User: The target is a tail fiber assembly protein from Pantoea: MENKYYYAPSTGGFYQSSIHVSIPVDALEITQEDYLYLLEGQTLGSEIVSGNDGWPVLAAPEKPSRPELVATADAEKLRLLSVAALKIAPLQDAADFDEQTEEEGAALKAWRTYRIDVNRVDTSTAPDIEWPIIPA

The starting design is a 76-residue minibinder: MSRAERIKEAVKELLEIYKKEPPDFKENQEEILERVREIYADGEIDKEILRAALELRNIFGGEDKEFGDDLYKIFQ

In silico complex, binder last:
């Protein structure tokens, strides 16, 4: 038997006759070509919405929620703190052994200042965050 | 076995359970999610895994939308 594809506006879901035992009575039969086109759009970041006629169409994704924006900013903050820690460690070693050059001393101060500034960033204001400028 | 192949095998198992015993699927959704987490626990997401995850979400997107969304989140 040939597998058939459906979209039901009532549920917003896709169905296949070879998989689903029960398919909503309002389901519209779509072609496999239609389904694969929609799936490819989803892999590229689009979402499925019902058109005015109930037919499934691709739409631009919804904007990230505020919690998602804050989580993204928190991840970036942690990443920048890790970068700073890696830069500071060898510079601090040179200072600890009185082998620090003037250039290393300036770099150490710049990276420690940067780390302090990053740690103080309030990510709850995402996406409107002014990130400190990373030292050269 | 690659993570993409492991996911495809998990999909195949879920579809077999769904086709044979639909009431058991509805009653065992949390257990199924935990099993999928065990298979996928520590992985990088690539395009093939994302496509497989979206295919799974589409299969379970109707009445089972909450399950499908939870399943999809495992691959995020």
């Amino acid at each position: 038997m040939e597998n058939k594809y459906y979209y039901a506006p009532s549920t917003g879901g896709f169905y296949q006759s070879s998989i689903h035992v029960s398919i909503p009575v309002d389901a519209l039969e779509i072609t496999q070509e239609d389904y694969l086109y929609l799936l490819e759009g989803q892999t590229l970041g689009s979402e499925i919405v019902s058109g005015n006629d109930g037919w499934p169409v691709l739409a631009a994704p919804e904007k990230p929620s505020r919690p998602e924006l804050v989580a993204t900013a928190d991840a970036e903050k942690l990443r920048l703190l890790s970068v700073a820690a890696l830069k500071i460690a060898p510079l601090q070693d040179a200072a600890d052994f009185d082998e620090q050059t003037e250039e290393e001393g300036a770099a150490l101060k710049a990276w420690r200042t940067y780390r302090i500034d990053v740690n103080r960033v309030d990510t709850s204001t995402a996406p409107d965050i002014e990130w400190p400028i990373i030292p050269a | 076995m690659s993570r993409a192949e492991r996911i495809k095998e998990a999909v195949k198992e879920l579809l077999e359970i769904y086709k044979k015993e639909p009431p058991d699927f509805k009653e065992n959704q949390e257990e199924i999610l935990e099993r999928v987490r065990e298979i996928y626990a520590d992985g990088e997401i690539d395009k093939e895994i994302l496509r497989a995850a979206l295919e799974l979400r589409n299969i379970f997107g109707g009445e089972d939308k909450e399950f499908g969304d939870d399943l999809y989140k495992i691959f995020q």

Where do they meet?

Advisor: All structures and binding outcomes here are computed predictions, not measurements. The site spans a target helix (Tyr35 to Thr43), a strand (Gly13 to Gln16) and loops (Thr11, Ser18 to Val21). The binder's third helix supplies Arg51, Leu54, Asn58 and Ile59, and its first helix reaches the Ile19 loop through Leu15, Tyr18 and Lys19.

User: With that design as the baseline, would arginine in place of Lys19 and phenylalanine in place of Arg51 bind better or worse?

Advisor: Worse, by prediction. Lys19 hydrogen-bonds to the backbone of target Ser18, while Arg51 lies against target Leu39 and Thr43 and forms a salt bridge with Glu40. Phenylalanine cannot pair with that acid, but the mutant has no reliable pose to confirm the cause.

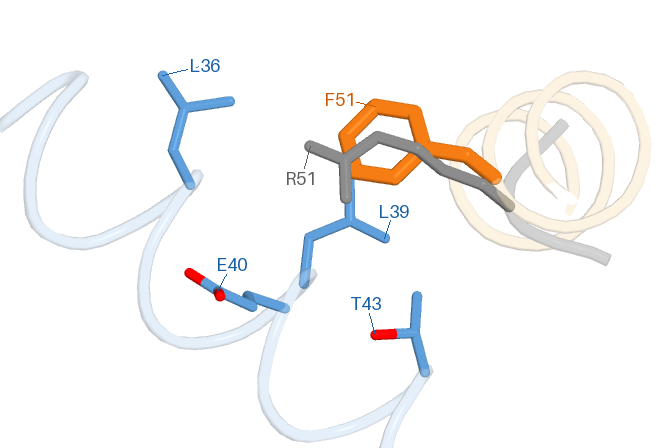
Phenylalanine at 51 near target Leu39, Glu40 and Thr43, with the old side chain gray, the new orange and target residues blue. These views use one predicted model apiece and draw its polar contacts as dashes; a bond that most other predictions lack is treated as absent in the text.

User: Does alanine in place of Arg51, with tyrosine in place of Leu54, make the binder less sticky?

Advisor: Yes, it is predicted to be far less sticky, and its placement is uncertain. Alanine probably cannot reach arginine's partners, and tyrosine may crowd target Gln42 and Thr43, where Leu54 rests.

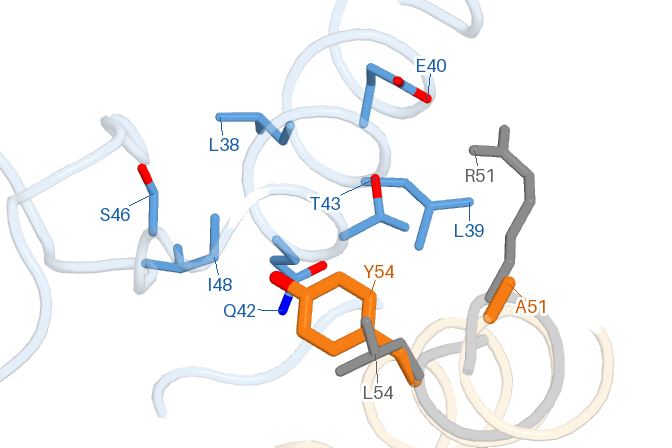
Ala51 and Tyr54 overlaid on the baseline pose, near target Leu39, Glu40, Gln42 and Thr43.

User: Do tyrosine in place of Leu50 and glutamine in place of Arg51 destabilize the association?

Advisor: Yes, the modelled association is much less stable, with no dependable pose. Leu50 only grazes target Thr43, and glutamine removes the charge facing target Glu40. Their effects cannot be separated.

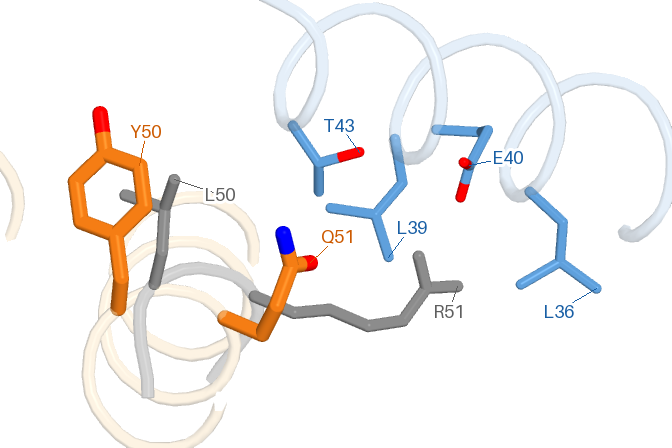
Tyr50 and Gln51 overlaid on the baseline pose, near target Leu39, Glu40 and Thr43.

User: Do phenylalanine in place of Tyr18 and glutamate in place of Leu50 make a better binder?

Advisor: No, a worse one is predicted. Tyr18 leans on target Ile19 and His20. The mutant drops its hydroxyl and adds a charge near target Thr43, but without a trustworthy pose the loss is unexplained.

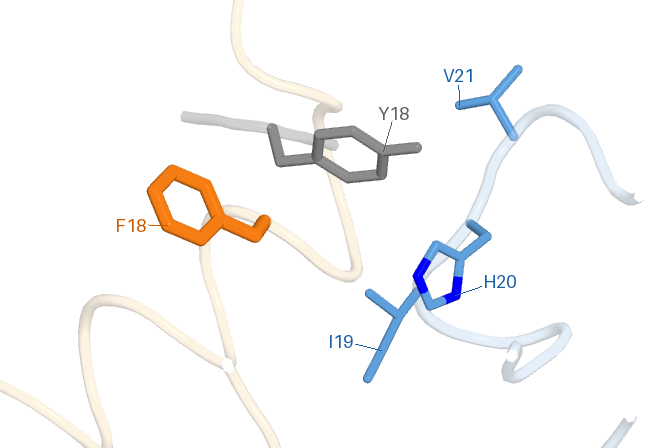
Phe18 overlaid on the baseline pose, beside target Ile19, His20 and Val21.

User: Is binding lower or higher with lysine in place of both Leu54 and Glu55?

Advisor: Much lower in the prediction, with no settled pose. Glu55 lightly touches target Gln16, Tyr35 and Leu39. Adjacent positive charges may suit this partly nonpolar helix face poorly.

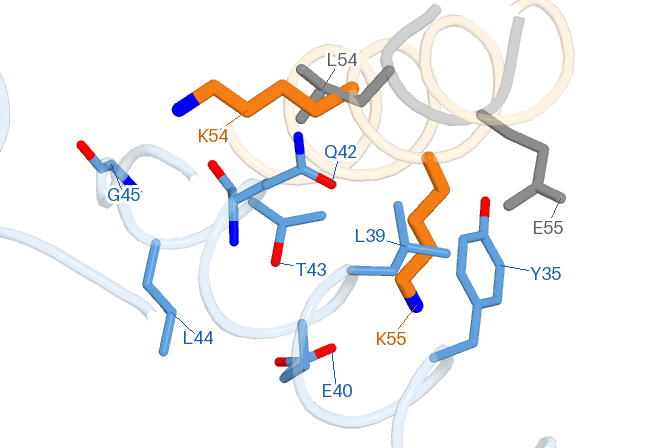
Lys54 and Lys55 overlaid on the baseline pose, near target Tyr35, Leu39, Gln42 and Thr43.

User: Would glutamate in place of Arg51 and lysine in place of Gly61 bind better or worse?

Advisor: Far worse, the model predicts, and it cannot place the mutant reliably. Glutamate may repel target Glu40, while lysine adds bulk to a loop that skims target Thr11.

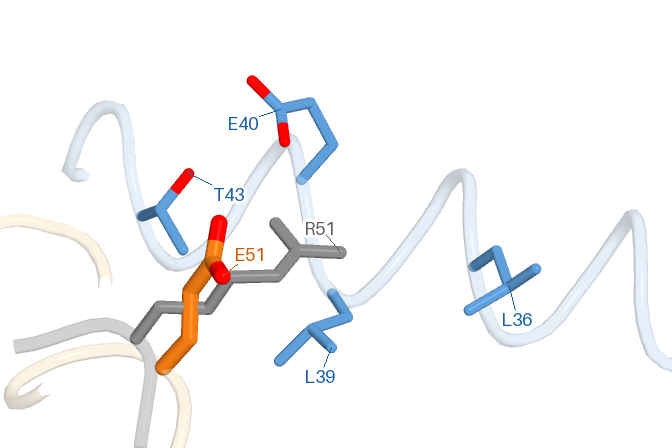
Glu51 overlaid on the baseline pose, near target Leu39, Glu40 and Thr43.

User: Does stickiness fall with phenylalanine in place of Leu54 and alanine in place of Glu55?

Advisor: Yes, predicted stickiness falls sharply. The pose is uncertain, but a rigid ring may fit target Gln42 and Thr43 less well than leucine, and alanine offers no polar group near target Tyr35.

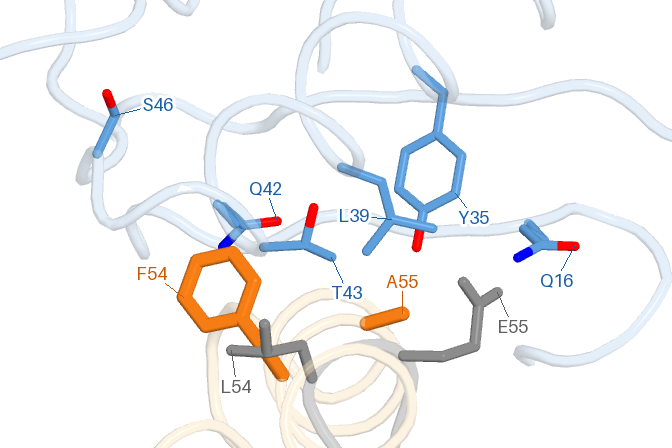
Phe54 and Ala55 overlaid on the baseline pose, near target Tyr35, Leu39, Gln42 and Thr43.

User: Is the association less stable with leucine in place of Lys19 and aspartate in place of Asn58?

Advisor: Yes, far less by prediction, with no clear pose. Asn58 sits against target Phe14 and hydrogen-bonds to Tyr35 and Gln42. Aspartate lacks its side-chain hydrogen-bond donor, as leucine lacks lysine's, so either could matter.

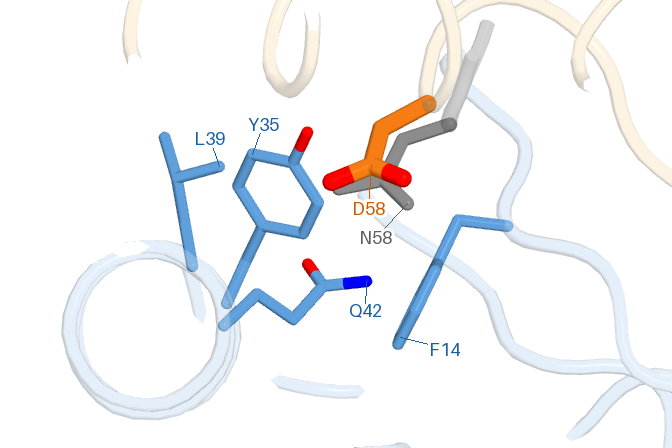
Asp58 overlaid on the baseline pose, among target Phe14, Tyr35 and Gln42.

User: Do aspartate in place of Glu44 and valine in place of Ile59 improve the binder?

Advisor: No, predicted binding is about the same, so neither is kept. Position 44 makes no lasting target contact. Like isoleucine, valine touches target Ile19 and hydrogen-bonds through its backbone to His20.

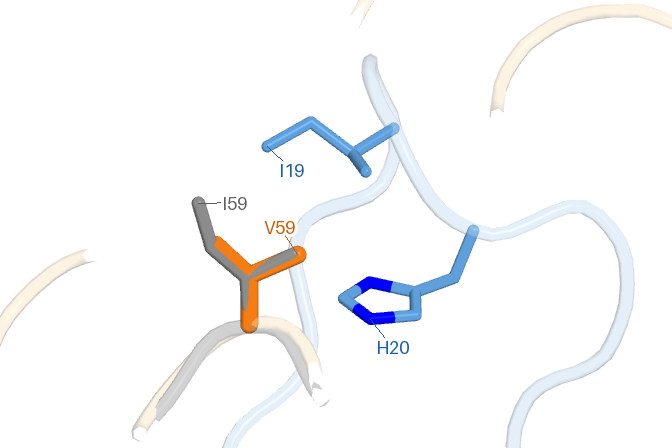
Val59 beside target Ile19 and His20.

User: Is binding lower or higher with valine in place of Leu54 and lysine in place of Glu55?

Advisor: Predicted binding is much lower, and the placement doubtful. Valine is shorter and less comfortable in a helix than leucine, and lysine again reverses the charge near target Tyr35. Either could contribute.

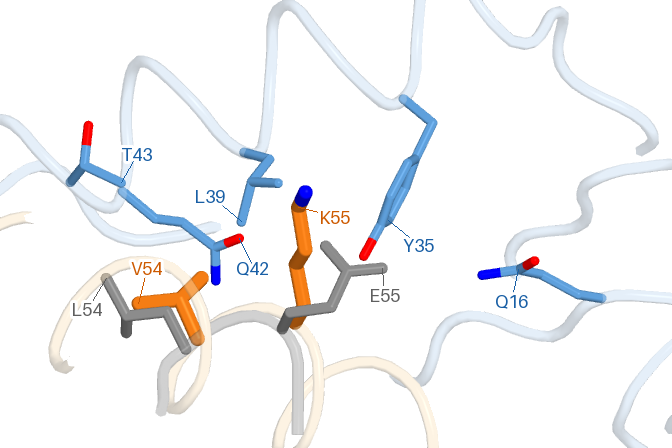
Val54 and Lys55 overlaid on the baseline pose, near target Tyr35, Leu39, Gln42 and Thr43.

User: Would tyrosine in place of Lys19 and isoleucine in place of Glu55 bind better or worse?

Advisor: Far worse is the prediction, without a reliable pose. The mutant removes the amine that bonds to target Ser18 and the acid near target Tyr35, so lost polar contacts are a possible cause.

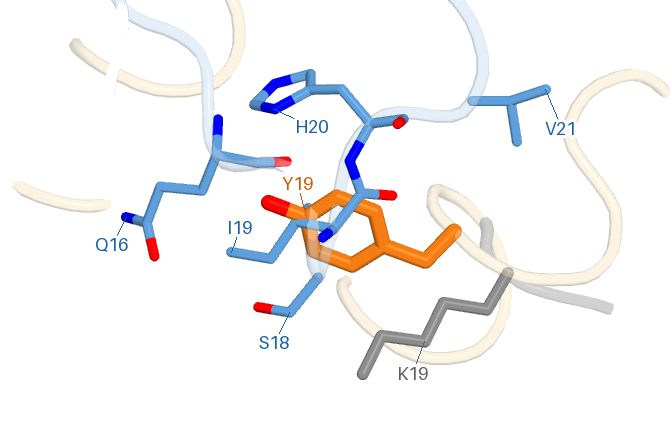
Tyr19 overlaid on the baseline pose, near target Ser18, Ile19 and Val21.

User: Do threonine in place of Ile49 and glutamate in place of Asp69 reduce stickiness?

Advisor: No, it is predicted to be about equally sticky. Neither position holds a steady target contact before or after, and the baseline stays.

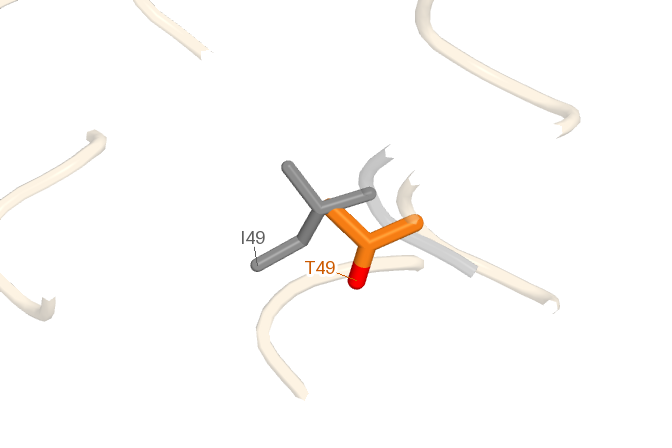
Thr49, with no target residue close enough to draw.

User: Do lysine in place of Leu54 and tyrosine in place of Glu55 destabilize the complex?

Advisor: Yes, greatly, according to the model, which finds no convincing pose. Changing these neighbors together again seems to disrupt the fit against the target helix, though their shares are unknown.

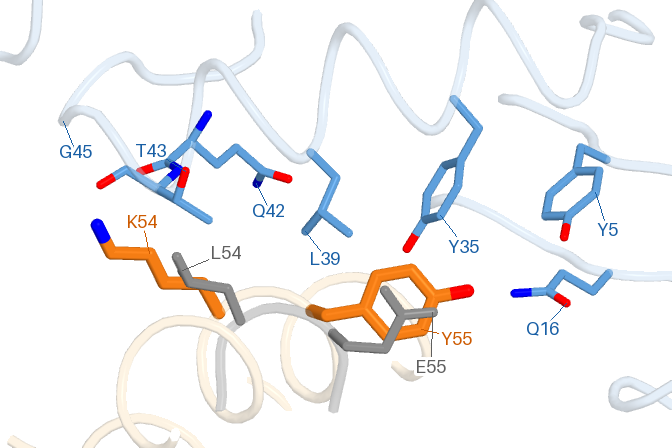
Lys54 and Tyr55 overlaid on the baseline pose, near target Tyr35, Leu39, Gln42 and Thr43.

User: Do aspartate in place of Glu21 and tryptophan in place of Ile59 make a better binder?

Advisor: Yes, a better one is predicted, and it becomes the baseline. Position 21 has no steady target contact either way. Trp59 keeps the backbone bond to target His20 and packs against both Ile19 and His20, so its broad ring is the likelier cause, though it is not tested alone.

Nearby, binder Lys19 now meets target Val21, Glu55 settles against target Leu39, and Asn58 gains a backbone bond to target Phe14. Binder Tyr18 leaves target Ile19 and His20, and Asn58 loses its bond to target Tyr35.

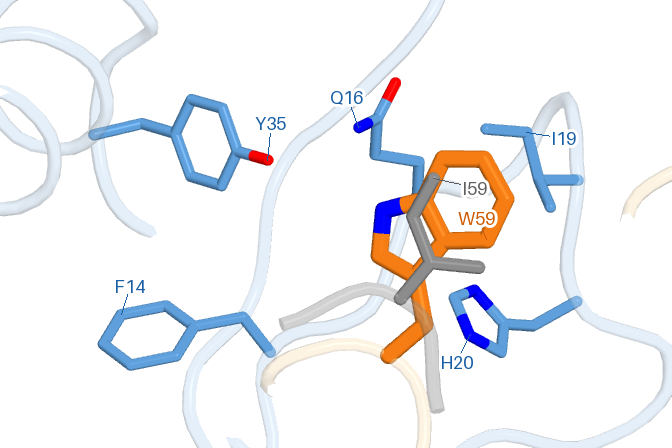
Trp59 among target Phe14, Ile19, His20 and Tyr35.

User: Is binding lower or higher with valine in place of Leu54 and serine in place of Asn58?

Advisor: Lower than the new baseline, by prediction. Val54 touches target Leu39 and Gln42 but loses Thr43. Ser58 retains target Phe14 but loses the hydrogen bond to Gln42, probably being too short. Binder Arg51 also leaves target Leu39, and a new bond from Trp59 to target Tyr35 apparently does not compensate.

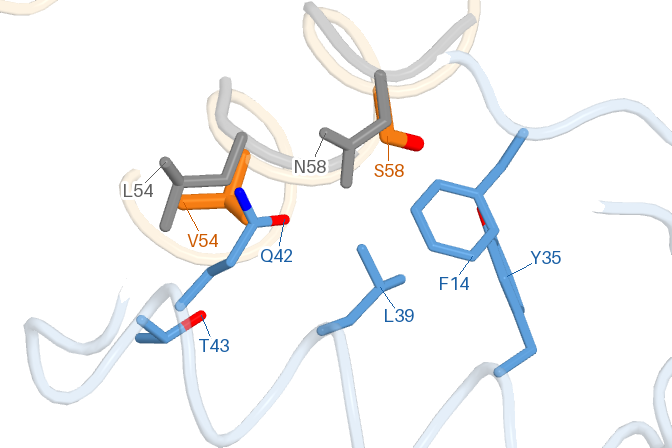
Val54 and Ser58 near target Phe14, Leu39, Gln42 and Thr43.

User: Would lysine in place of Glu55 and phenylalanine in place of Gly61 bind better or worse?

Advisor: Far worse in the model, with an uncertain pose. Baseline Glu55 hydrogen-bonds to target Tyr35 and packs against it and Leu39, and lysine cannot accept a hydrogen bond. Phenylalanine may also crowd target Thr11, Gly13 and Tyr15, which Gly61 brushes.

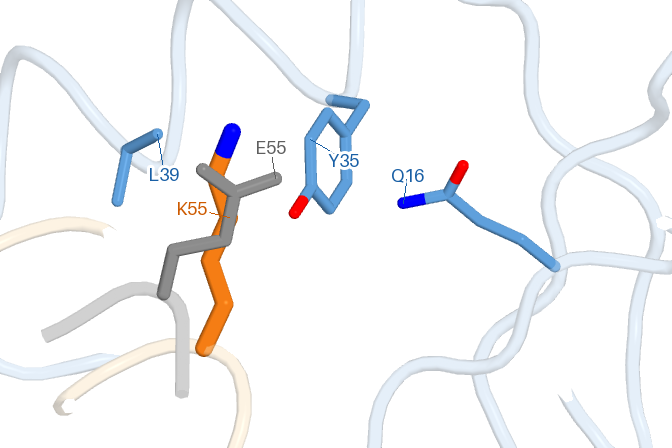
Lys55 overlaid on the baseline pose, near target Gln16, Tyr35 and Leu39.

User: Do arginine in place of Tyr18 and glutamine in place of Arg51 make it less sticky?

Advisor: No, it is predicted to be stickier, and this mutant becomes the baseline. Arg18 only grazes target Val21, where Tyr18 packs. Gln51 keeps target Leu39 and trades the salt bridge for hydrogen bonds to Glu40 and Thr43. Binder Lys47 gains contact with target Thr43, and Trp59 bonds to target Tyr35.

A positive charge at 51 therefore seems dispensable. The earlier loss with glutamine may reflect Tyr50 or the different baseline, and neither substitution here earns sole credit.

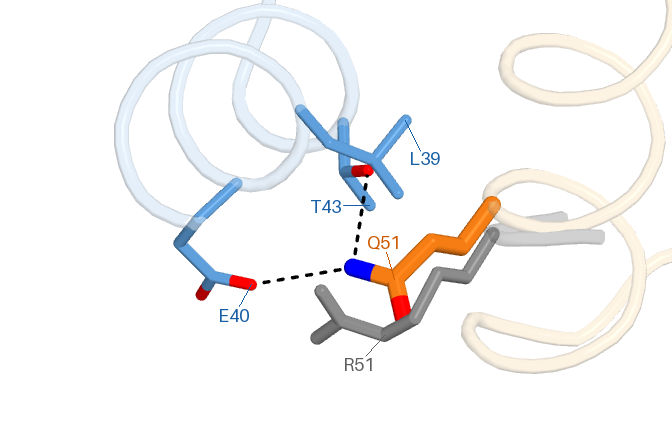
Gln51 beside target Leu39, Glu40 and Thr43.

User: Is the association less stable with serine in place of Ala10 and valine in place of Trp59?

Advisor: Yes, the predicted association is far less stable, with no reliable pose. Ala10 has no steady target contact, though serine could weaken its helix. Valine lacks tryptophan's broad ring and the ring NH available to target Tyr35. It roughly matches isoleucine earlier, so this baseline may have come to depend on the ring.

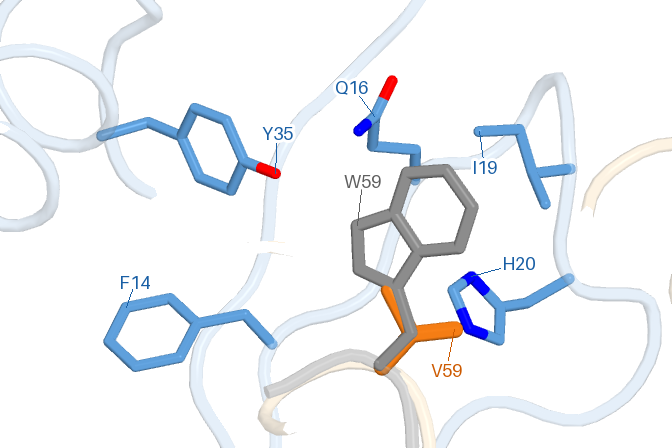
Val59 overlaid on the baseline pose, near target Ile19, His20 and Tyr35.

User: Which design comes out best, and what does this target want?

Advisor: The best carries Arg18, Asp21, Gln51 and Trp59. It is predicted to bind far better than the start, with a confidently modelled interface: MSRAERIKEAVKELLEIRKKDPPDFKENQEEILERVREIYADGEIDKEILQAALELRNWFGGEDKEFGDDLYKIFQ

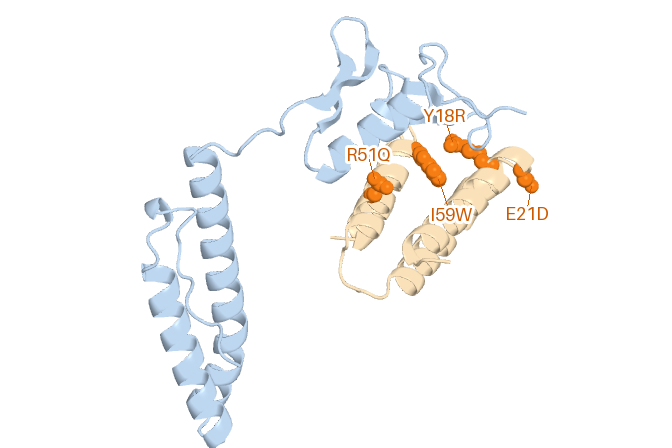
The whole final complex, target pale blue and binder pale orange, with side chains that differ from the start as orange spheres.

The predictions favor a large aromatic at binder position 59, covering target Ile19 and His20 and bonding to Tyr35. Along the target helix they favor Leu54 against Gln42 and Thr43, Glu55 bonding to Tyr35, and Asn58 bonding to Gln42 and the Phe14 backbone. Position 51 suits a long hydrogen-bond donor facing target Glu40, with binder Lys47 supplying a salt bridge.

At the edges, binder Leu15 and Lys19 rest on target Ile19 and Val21, Leu50 meets target Thr43, and Gly62 bonds to the backbone of target Thr11.

The predictions argue against an acid at 51, bulk at 61, shrinking Trp59, and replacing Lys19, Leu50, Leu54, Glu55 or Asn58. Because the substitutions come in pairs, each individual preference remains an inference.